Reworking a nanobody's contacts with a KTSC domain-containing protein

The target is a KTSC domain-containing protein from Gammaproteobacteria, and the sequence given here may be one domain of it. The binder is a nanobody of 122 residues. Both the structures and the effects on binding are computed, not measured, and any of them could be wrong.

Target sequence: MANSTHGLTDMCIEIYYESDPIMGVNTSYDLNGKRHYDFFSSLYLFNVWASFEFSNSELIEVTNNNYHQLVEQGKI
Starting nanobody: QVQLQESGGGLVQPGGSLTLSCAASGYISNNGNIGWFRQAPGKENEGVAAIFIGNGITTYADSVKGRFTISRDNAKDTVYLRMNSLKPEDTAIYYCASRPGFGFRREFYKYWGQGTQVTVSS

Predicted complex (target, then binder):
Amino acid sequence: MANSTHGLTDMCIEIYYESDPIMGVNTSYDLNGKRHYDFFSSLYLFNVWASFEFSNSELIEVTNNNYHQLVEQGKI
Amino acid sequence: QVQLQESGGGLVQPGGSLTLSCAASGYISNNGNIGWFRQAPGKENEGVAAIFIGNGITTYADSVKGRFTISRDNAKDTVYLRMNSLKPEDTAIYYCASRPGFGFRREFYKYWGQGTQVTVSS
């Protein structure tokens, strides 16, 4: 059974993550007007967390192709 | 307009300790990182440790976990790297760097200090 917050706050949010093979996975996302930051030691743990906490979210990897645009847009 | 200056490097015996300092001046965003990188002779520049300015989350390369500690003095805009149980393999020039956004990829670090030499040898 979905928890009580899942259906009310589970509108599509964008979760940005940056994966580094040595240092791990950094993530950031805006929820209810506040920016949140989390760290995971592996991509596996990140994906598990995202699937349980934010099952309807869009997961957006930060790469060389989108980094500068995302910084300029204030999304990271 | 961010300027970073490292200090605290030197010569130390194996098993010894050093604390590096990174003094920051200019604007550093609350959504940015300050990190330490190192470059040993003949090796690629590699990440060592980083601290996120906004909430103090820290991370470390596996090779230094348990031996190095990164911390920040909010009052002085200074970031520290406390290095314990030093090994000859830790010999390198250590650089402080900063970037916008939360992450550790070296290519995204925009501002770099000039480096401080750490030498671990008997």
């Amino acid at each position: 059974m979905a928890n009580s917050t899942h259906g009310l706050t589970d509108m599509c949010i964008e979760i940005y993550y940056e994966s580094d093979p040595i240092m791990g996975v950094n993530t950031s996302y805006d929820l209810n007007g506040k920016r949140h930051y989390d760290f995971f030691s592996s991509l596996y743990l990140f994906n598990v967390w995202a699937s349980f906490e934010f099952s309807n979210s869009e997961l957006i990897e930060v790469t060389n192709n989108n980094y500068h645009q995302l910084v300029e847009q204030g999304k990271i | 307009q961010v300027q970073l200056q490292e200090s605290g490097g030197g010569l130390v015996q194996p098993g010894g300790s050093l604390t590096l300092s990174c003094a920051a001046s200019g604007y550093i965003s609350n959504n940015g990182n300050i990190g330490w990188f190192r470059q040993a002779p003949g090796k690629e520049n590699e990440g060592v440790a980083a601290i996120f300015i906004g909430n103090g989350i820290t991370t470390y390369a596996d090779s230094v976990k348990g031996r190095f500690t990164i911390s920040r003095d909010n009052a002085k805009d200074t970031v520290y790297l406390r290095m314990n149980s030093l090994k000859p393999e830790d010999t390198a020039i250590y650089y402080c760097a900063s970037r916008p956004g939360f992450g550790f990829r070296r290519e995204f670090y925009k501002y770099w200090g000039q480096g401080t030499q750490v030498t671990v040898s008997s």

Numbering runs sequentially along each chain, so nanobody positions do not follow a standard antibody scheme.

In the starting model, CDR3 does most of the work. Binder Arg99 forms a salt bridge with target Glu18. Pro100 hydrogen-bonds through its backbone to target Tyr67 and rests against Val71, both in helices. Phe102 lies against target Asn26 and Tyr37, while Phe104 covers Met23, Asn26 and Phe39 and its backbone hydrogen-bonds to Glu18. Arg105 also bonds to Glu18 through its backbone, and its side chain reaches the backbone of Val62. Phe108 sits among Glu18, Thr63, Asn64 and Tyr67. From CDR2, Phe52 and Ile57 touch target Tyr37, and Thr59 contacts Phe39 and the backbone of Met23. Below, "the baseline" is the best design so far; every variant is built from it and compared with it.

Quick pass on F104V: it seems binding-neutral in the prediction, so the starting design remains the baseline. Phe104, in CDR3, touches target Met23, Asn26 and Phe39. Val104 keeps the backbone hydrogen bond to Glu18 and the contact with Met23, loses Asn26 and Phe39, and gains Asp20. Valine is smaller but still greasy, which may be why the exchange roughly balances.

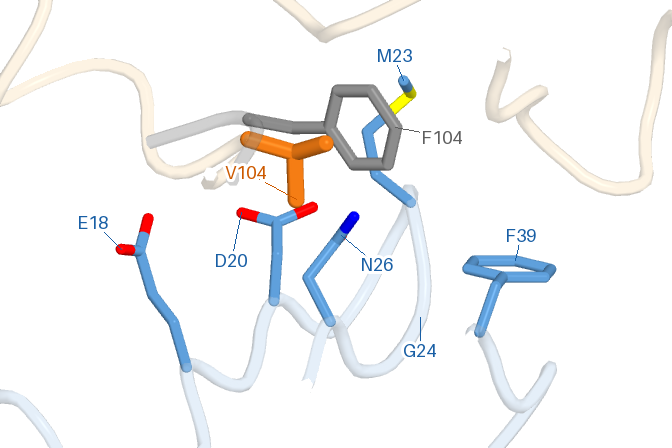
Close-up of F104V, with the old side chain in gray, the new one in orange and target residues Glu18, Asp20, Met23, Gly24, Asn26 and Phe39 in blue. The close-ups each come from a single predicted structure, whose polar contacts are dashed; only those that persist from model to model count as bonds in the text.

What the F102L variant does to predicted binding, relative to the baseline, is reduce it, and the replacement is dropped. Phe102, in CDR3, lies against target Asn26 and Tyr37. With leucine there, the model does not settle on a trustworthy placement, so there are no new contacts to compare. Leucine is also greasy, so a simple loss of hydrophobic character does not account for the result.

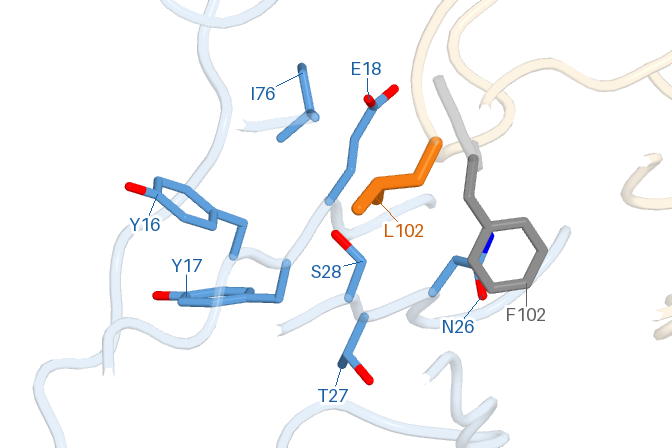
Close-up of F102L, with target residues Tyr16, Tyr17, Glu18, Asn26, Thr27, Ser28 and Ile76 drawn.

Next to the baseline, the P100K variant is predicted to bind the target better, and it becomes the new baseline. Position 100 is in CDR3, facing the target's helices. The listed contacts are the same before and after: a backbone hydrogen bond to Tyr67 and contact with Val71. They therefore do not explain the gain. Lysine does bring a long side chain with a positive charge, and that may help in a way the contacts do not show.

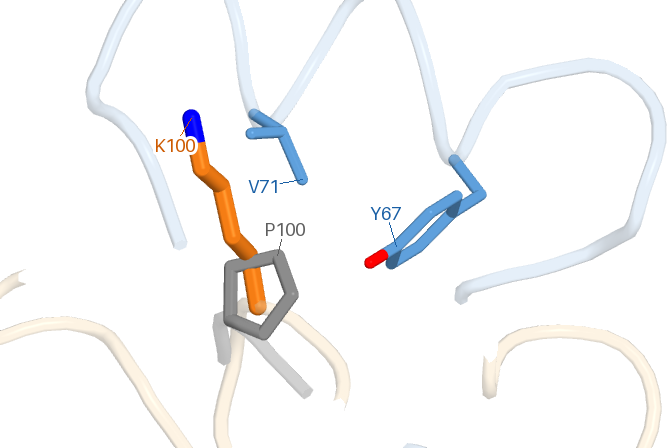
Close-up of P100K, with target residues Tyr67 and Val71 drawn.

As far as predicted binding goes, F108G is strongly detrimental, and the baseline stands. Phe108, in CDR3, is surrounded by target Glu18, Val62, Thr63, Asn64 and Tyr67. With glycine, no dependable pose emerges. Glycine has no side chain to fill that space and makes the backbone more flexible, which may leave this end of the loop poorly held.

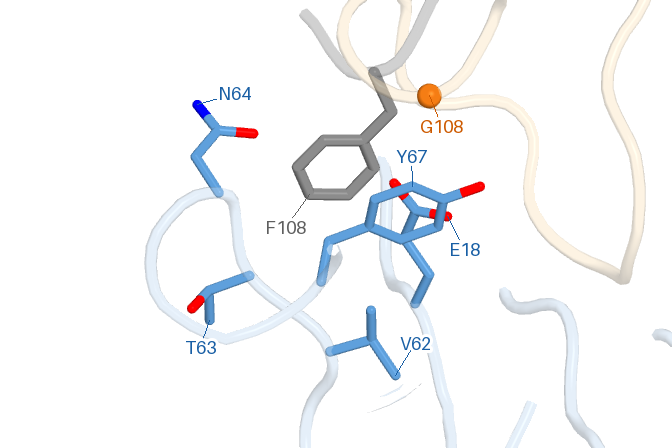
Close-up of F108G, with target residues Glu18, Val62, Thr63, Asn64 and Tyr67 drawn.

Quick pass on F104I: in the prediction it seems binding-neutral, and the baseline does not change. Phe104 now contacts target Met23 and Asn26 and keeps its backbone hydrogen bond to Glu18. Ile104 touches Asp20 and Met23 instead, and the backbone bond is no longer seen. Elsewhere, binder Thr59 gains contact with Met23. Isoleucine keeps a greasy side chain beside Met23, which may offset what is lost.

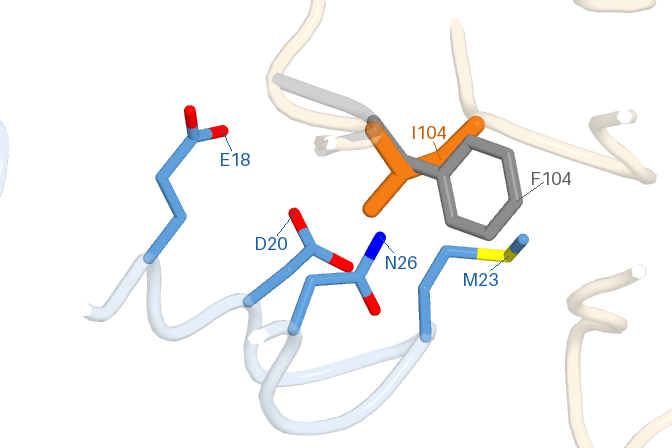
Close-up of F104I, with target residues Glu18, Asp20, Met23 and Asn26 drawn.

What the F104V variant does to predicted binding, now that Lys100 is in place, is improve it, and it becomes the new baseline. Val104 gives up Asn26, but it touches Asp20 and Met23 and retains the backbone hydrogen bond to Glu18. Binder Thr59 also gains contact with Met23. A compact greasy side chain may suit this spot. The same replacement was neutral beside Pro100, though, so its benefit seems to depend on context, and the contacts do not show how.

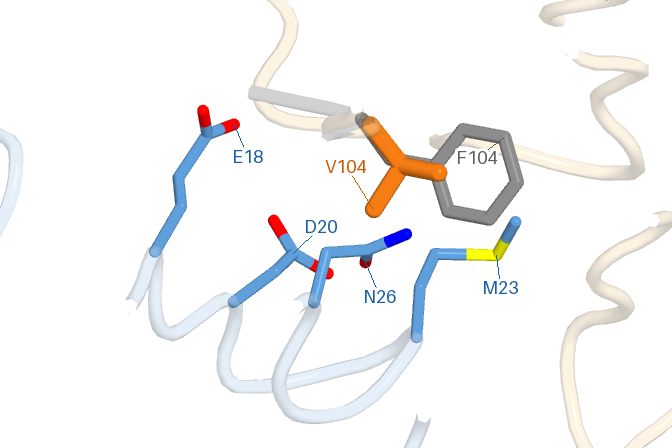
Close-up of F104V in the Lys100 background, with target residues Glu18, Asp20, Met23 and Asn26 drawn.

Next to the baseline, the E107L variant is predicted to bind the target much worse, so it is not kept. Glu107, in CDR3, makes only a glancing contact with target Asn64. Leucine swaps a negative charge for a greasy side chain, and the model no longer gives a reliable arrangement. So slight a contact cannot explain so large a drop; the glutamate may matter for some other reason.

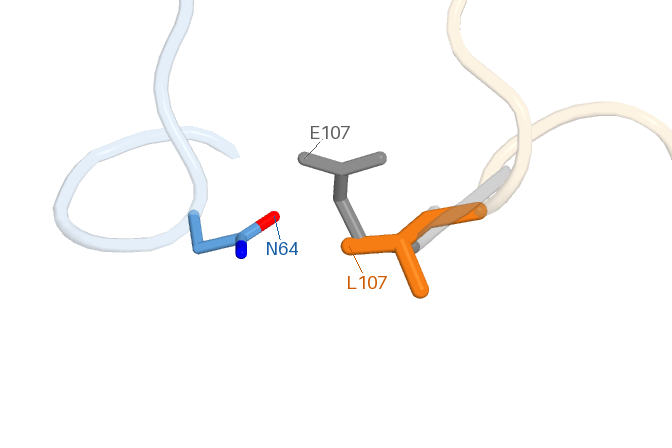
Close-up of E107L, with target residue Asn64 drawn.

As far as predicted binding goes, E107S is detrimental, and the baseline is unchanged. Ser107 actually gains a side-chain hydrogen bond to target Asn64. Binder Arg105 also picks up a salt bridge with Glu61 and a hydrogen bond to the backbone of Ser19, while Thr59 loses Met23. On contacts alone this looks like a gain, so they do not explain the result. Serine, like leucine, lacks glutamate's negative charge, and that may be what counts.

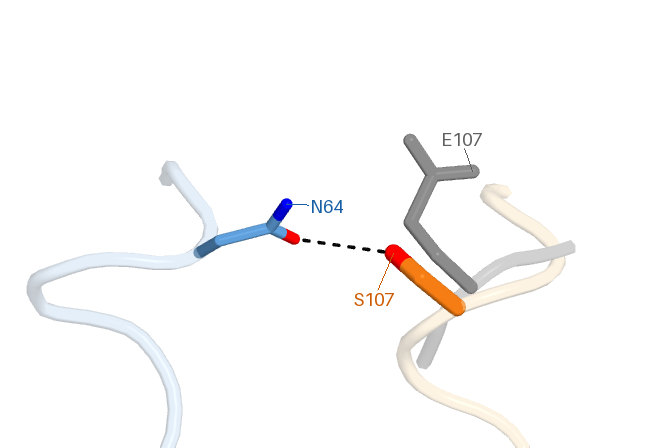
Close-up of E107S, with target residue Asn64 drawn.

Quick pass on R99S: it seems to hurt binding badly, according to the prediction, and it is set aside. Arg99, in CDR3, holds a salt bridge with target Glu18. Serine is short and uncharged, so it cannot replace that pairing, and the model finds no convincing pose. Losing the charge attraction is the likely reason.

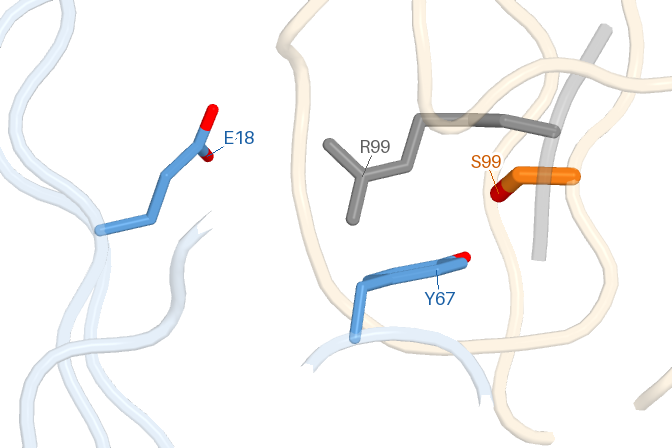
Close-up of R99S, with target residues Glu18 and Tyr67 drawn.

What the R99N variant does to predicted binding, relative to the baseline, is reduce it sharply, so the arginine stays. Asn99 makes no lasting contact with the target. Binder Phe102 gains Tyr16, Tyr17 and Ser28, but Asn31 loses its hydrogen bond to the backbone of Ile76, and Lys100 loses both Tyr67 and Val71. Asparagine is polar but carries no charge, which suggests that polarity alone is not enough opposite Glu18.

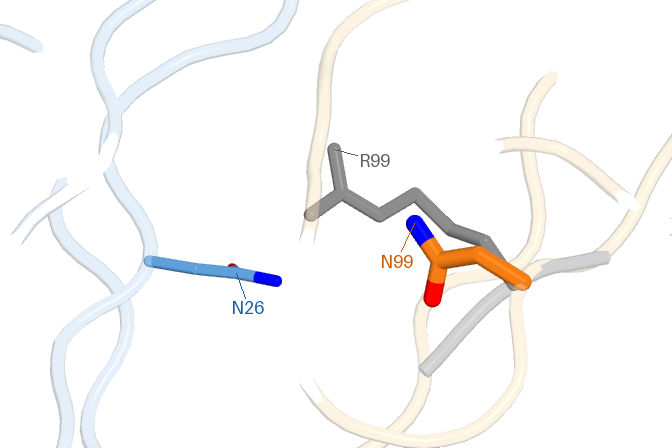
Close-up of R99N, with the old binder laid onto the new pose and target residue Asn26 drawn.

Next to the baseline, the F108R variant is predicted to bind the target much worse, and Phe108 is retained. Yet Arg108 still touches target Glu18, Val62, Thr63 and Tyr67, and it adds a salt bridge with Glu18 and hydrogen bonds to Asn64 and the backbone of Val62. Arg105 gains a bond to the backbone of Ser19, and Phe102 loses Thr27. The contacts do not explain the drop. One possibility is that a third arginine near Glu18 crowds like charges together.

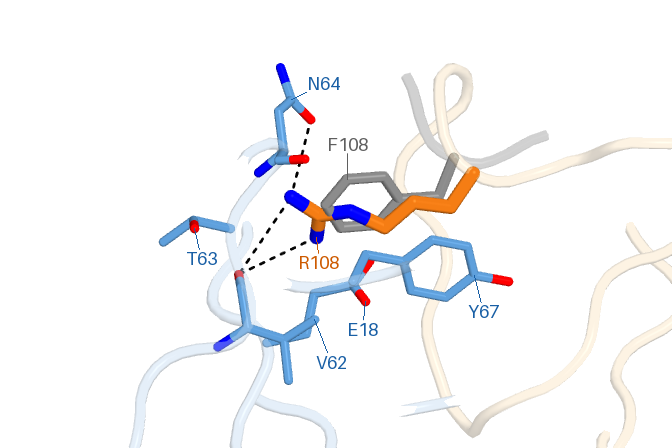
Close-up of F108R, with target residues Glu18, Val62, Thr63, Asn64 and Tyr67 drawn.

As far as predicted binding goes, V104K is detrimental, and the baseline keeps its valine. The whole pose shifts. Lys104 only grazes target Asn64, having lost Asp20, Met23 and the backbone bond to Glu18. Asn31 and Lys100 also lose their earlier contacts, while Asn31 meets Tyr37, Asn33 hydrogen-bonds to Asn26 and Phe37 reaches Met23. A charged side chain is probably a poor match for the greasy spot beside Met23.

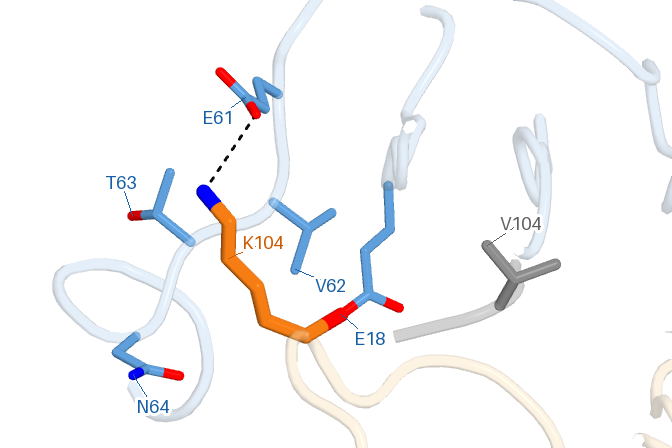
Close-up of V104K, with the old binder laid onto the new pose and target residues Glu18, Glu61, Val62, Thr63 and Asn64 drawn.

Quick pass on F108S: it seems binding-neutral in the prediction, and the baseline is left as it was. The binder moves to a different pose, where Ser108 has only a light contact with target Glu18. The Arg99 salt bridge disappears, as do Asn31's bond to Ile76 and Phe52's contact with Tyr37. In exchange, Asn31 meets Tyr37, Asn33 meets Phe39 and Phe37 meets Met23. These new contacts may compensate, so the result does not show that serine can do phenylalanine's job in the original pose.

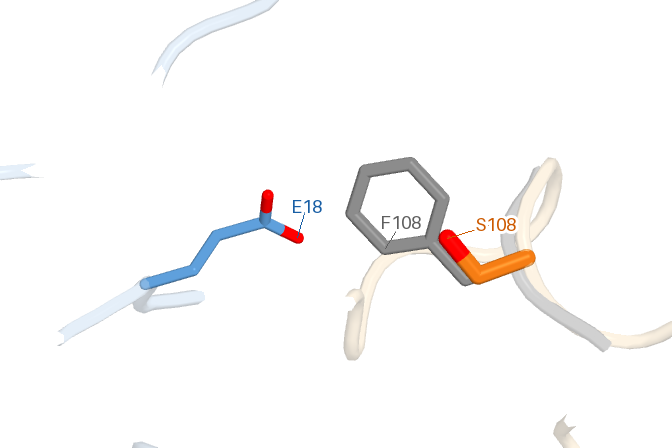
Close-up of F108S, with the old binder laid onto the new pose and target residue Glu18 drawn.

What the F108Y variant does to predicted binding, relative to the baseline, is reduce it, so it is not adopted. Tyr108 keeps all five of phenylalanine's target neighbors and adds hydrogen bonds to the side chain of Asn64 and to the backbone of Val62, Thr63 and Asn64. The contacts do not account for the loss. The only chemical difference is a polar hydroxyl, which may cost more to bury than its bonds repay.

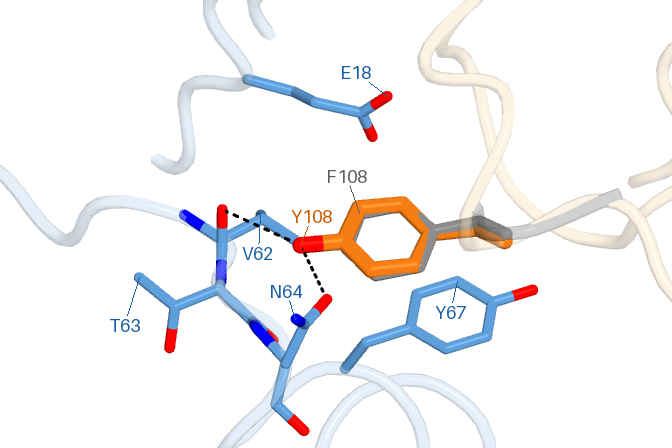
Close-up of F108Y, with target residues Glu18, Val62, Thr63, Asn64 and Tyr67 drawn.

Next to the baseline, the N31F variant is predicted to bind the target worse, and Asn31 stays. In CDR1, this asparagine hydrogen-bonds through its side chain to the backbone of target Ile76. Phe31 finds no stable partner. Ile57 gains Tyr37 and Arg105 gains the backbone of Val62, but Thr59 loses Met23 and Phe102 loses Thr27. A phenylalanine side chain cannot make the hydrogen bond, which probably contributes.

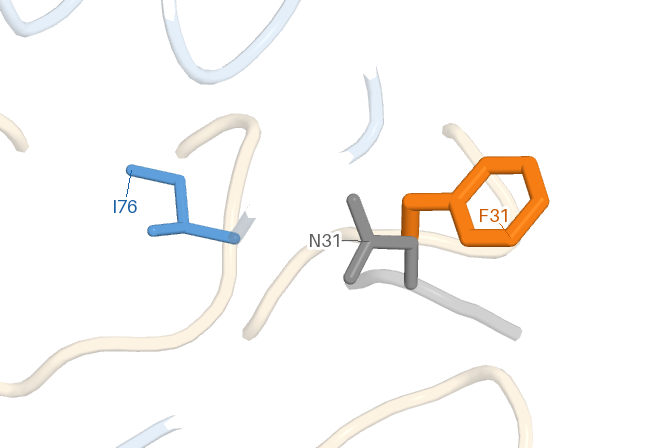
Close-up of N31F, with target residue Ile76 drawn.

As far as predicted binding goes, F102I is neutral, and the baseline does not move. Ile102 touches the same target residues as Phe102: Asn26, Thr27 and Tyr37. Evidently an aromatic ring is not essential here, and a greasy side chain that keeps these contacts may be enough. Leucine's poorer showing suggests that shape matters too.

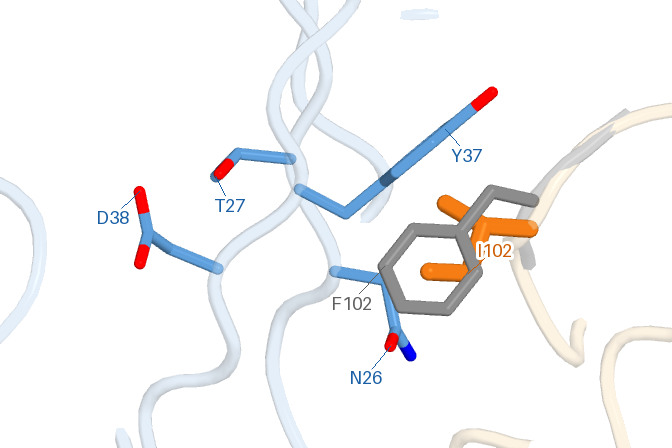
Close-up of F102I, with target residues Asn26, Thr27, Tyr37 and Asp38 drawn.

Quick pass on R105Y: it seems to hurt binding severely, by the prediction, and it goes no further. Arg105, in CDR3, lies against target Glu18, Ser19 and Asp20, with its backbone hydrogen-bonded to Glu18. For the tyrosine variant the model offers no pose worth trusting. Tyrosine is large but lacks the positive charge that suits two acidic neighbors, a likely part of the problem.

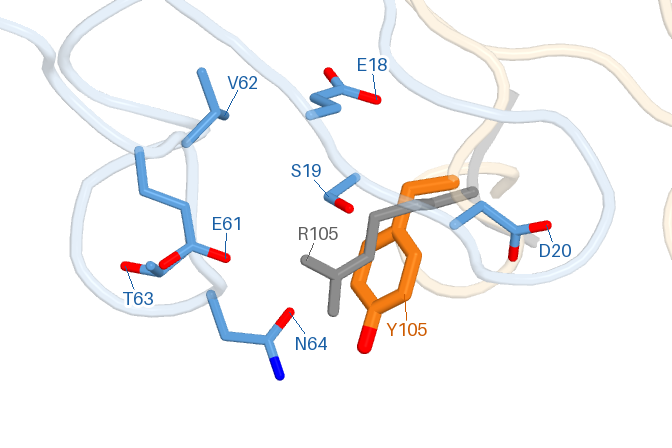
Close-up of R105Y, with target residues Glu18, Ser19, Asp20, Glu61, Val62, Thr63 and Asn64 drawn.

What the F52Q variant does to predicted binding, relative to the baseline, is improve it, and it becomes the new baseline. Phe52, in CDR2, rests against target Tyr37; Gln52 makes only faint contact with Asn26 and Tyr37. Around it, Ile57 gains Tyr37, Thr59 gains a side-chain hydrogen bond to Asn26 and Phe102 gains Tyr16, while Val104 loses Asp20 and Phe108 loses Val62. The benefit may come mainly from these neighbors, with Ile57 taking over at Tyr37.

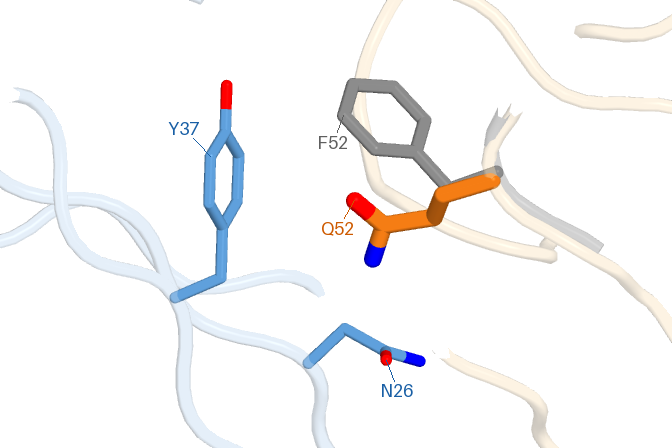
Close-up of F52Q, with target residues Asn26 and Tyr37 drawn.

Next to the baseline, the R105G variant is predicted to bind the target much worse, and Arg105 is kept. Its contacts with Glu18, Ser19 and Asp20 cannot be traced into the variant, because the model again gives no firm placement. Glycine removes both the bulk and the positive charge, and the loss of charge is shared with tyrosine at this position.

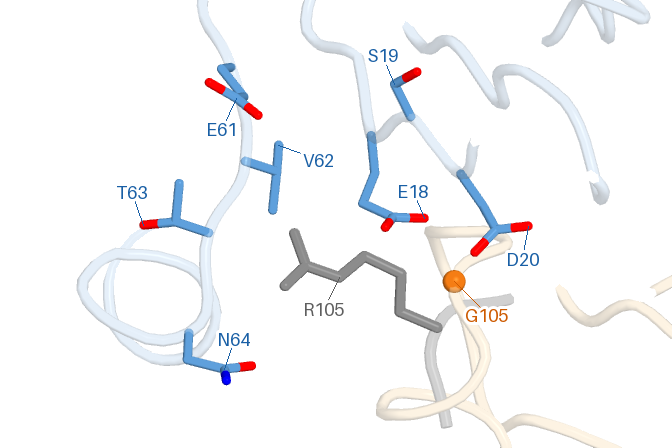
Close-up of R105G, with target residues Glu18, Ser19, Asp20, Glu61, Val62, Thr63 and Asn64 drawn.

The best design therefore carries P100K, F104V and F52Q. It is predicted to bind far better than the starting nanobody, though its modelled interface earns only moderate confidence.

Final nanobody: QVQLQESGGGLVQPGGSLTLSCAASGYISNNGNIGWFRQAPGKENEGVAAIQIGNGITTYADSVKGRFTISRDNAKDTVYLRMNSLKPEDTAIYYCASRKGFGVRREFYKYWGQGTQVTVSS

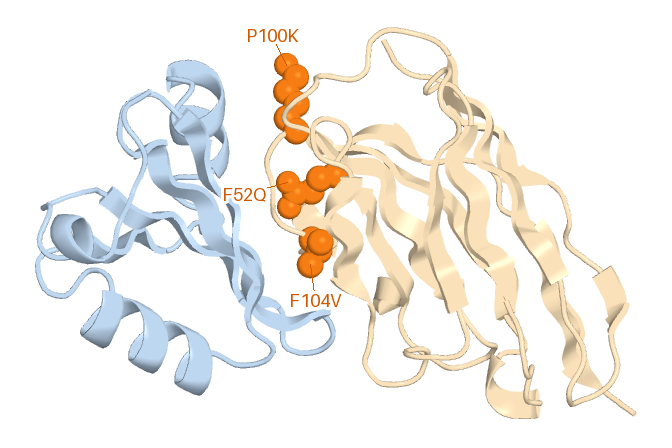
The whole final complex, with the target in pale blue, the binder in pale orange and the side chains that differ from the start as orange spheres.

For this target, the predictions favor a binder whose CDR3 brings positive charge to Glu18 and greasy side chains to the surface around it. Arginine at 99 is the clearest need: it pairs with Glu18, and neither serine nor asparagine replaces it. Arginine at 105, beside Glu18 and Asp20, looks just as important, since tyrosine and glycine both fail badly.

Position 108 favors phenylalanine among Glu18, Thr63, Asn64 and Tyr67. Glycine, arginine and tyrosine all do worse there, and serine holds even only in a shifted pose. Position 102 accepts phenylalanine or isoleucine but not leucine. Position 104 wants a greasy side chain near Met23, with valine favored once Lys100 is present and lysine best avoided.

Other lessons rest on less. Lysine at 100 and glutamine at 52 each help in a single comparison, without a clear explanation from their own contacts. Asparagine at 31 is worth keeping for its bond to the backbone of Ile76, and glutamate at 107 is worth keeping even though it hardly meets the target. Finally, extra hydrogen bonds or salt bridges are no guarantee: E107S, F108R and F108Y all gain some and are still predicted to bind worse.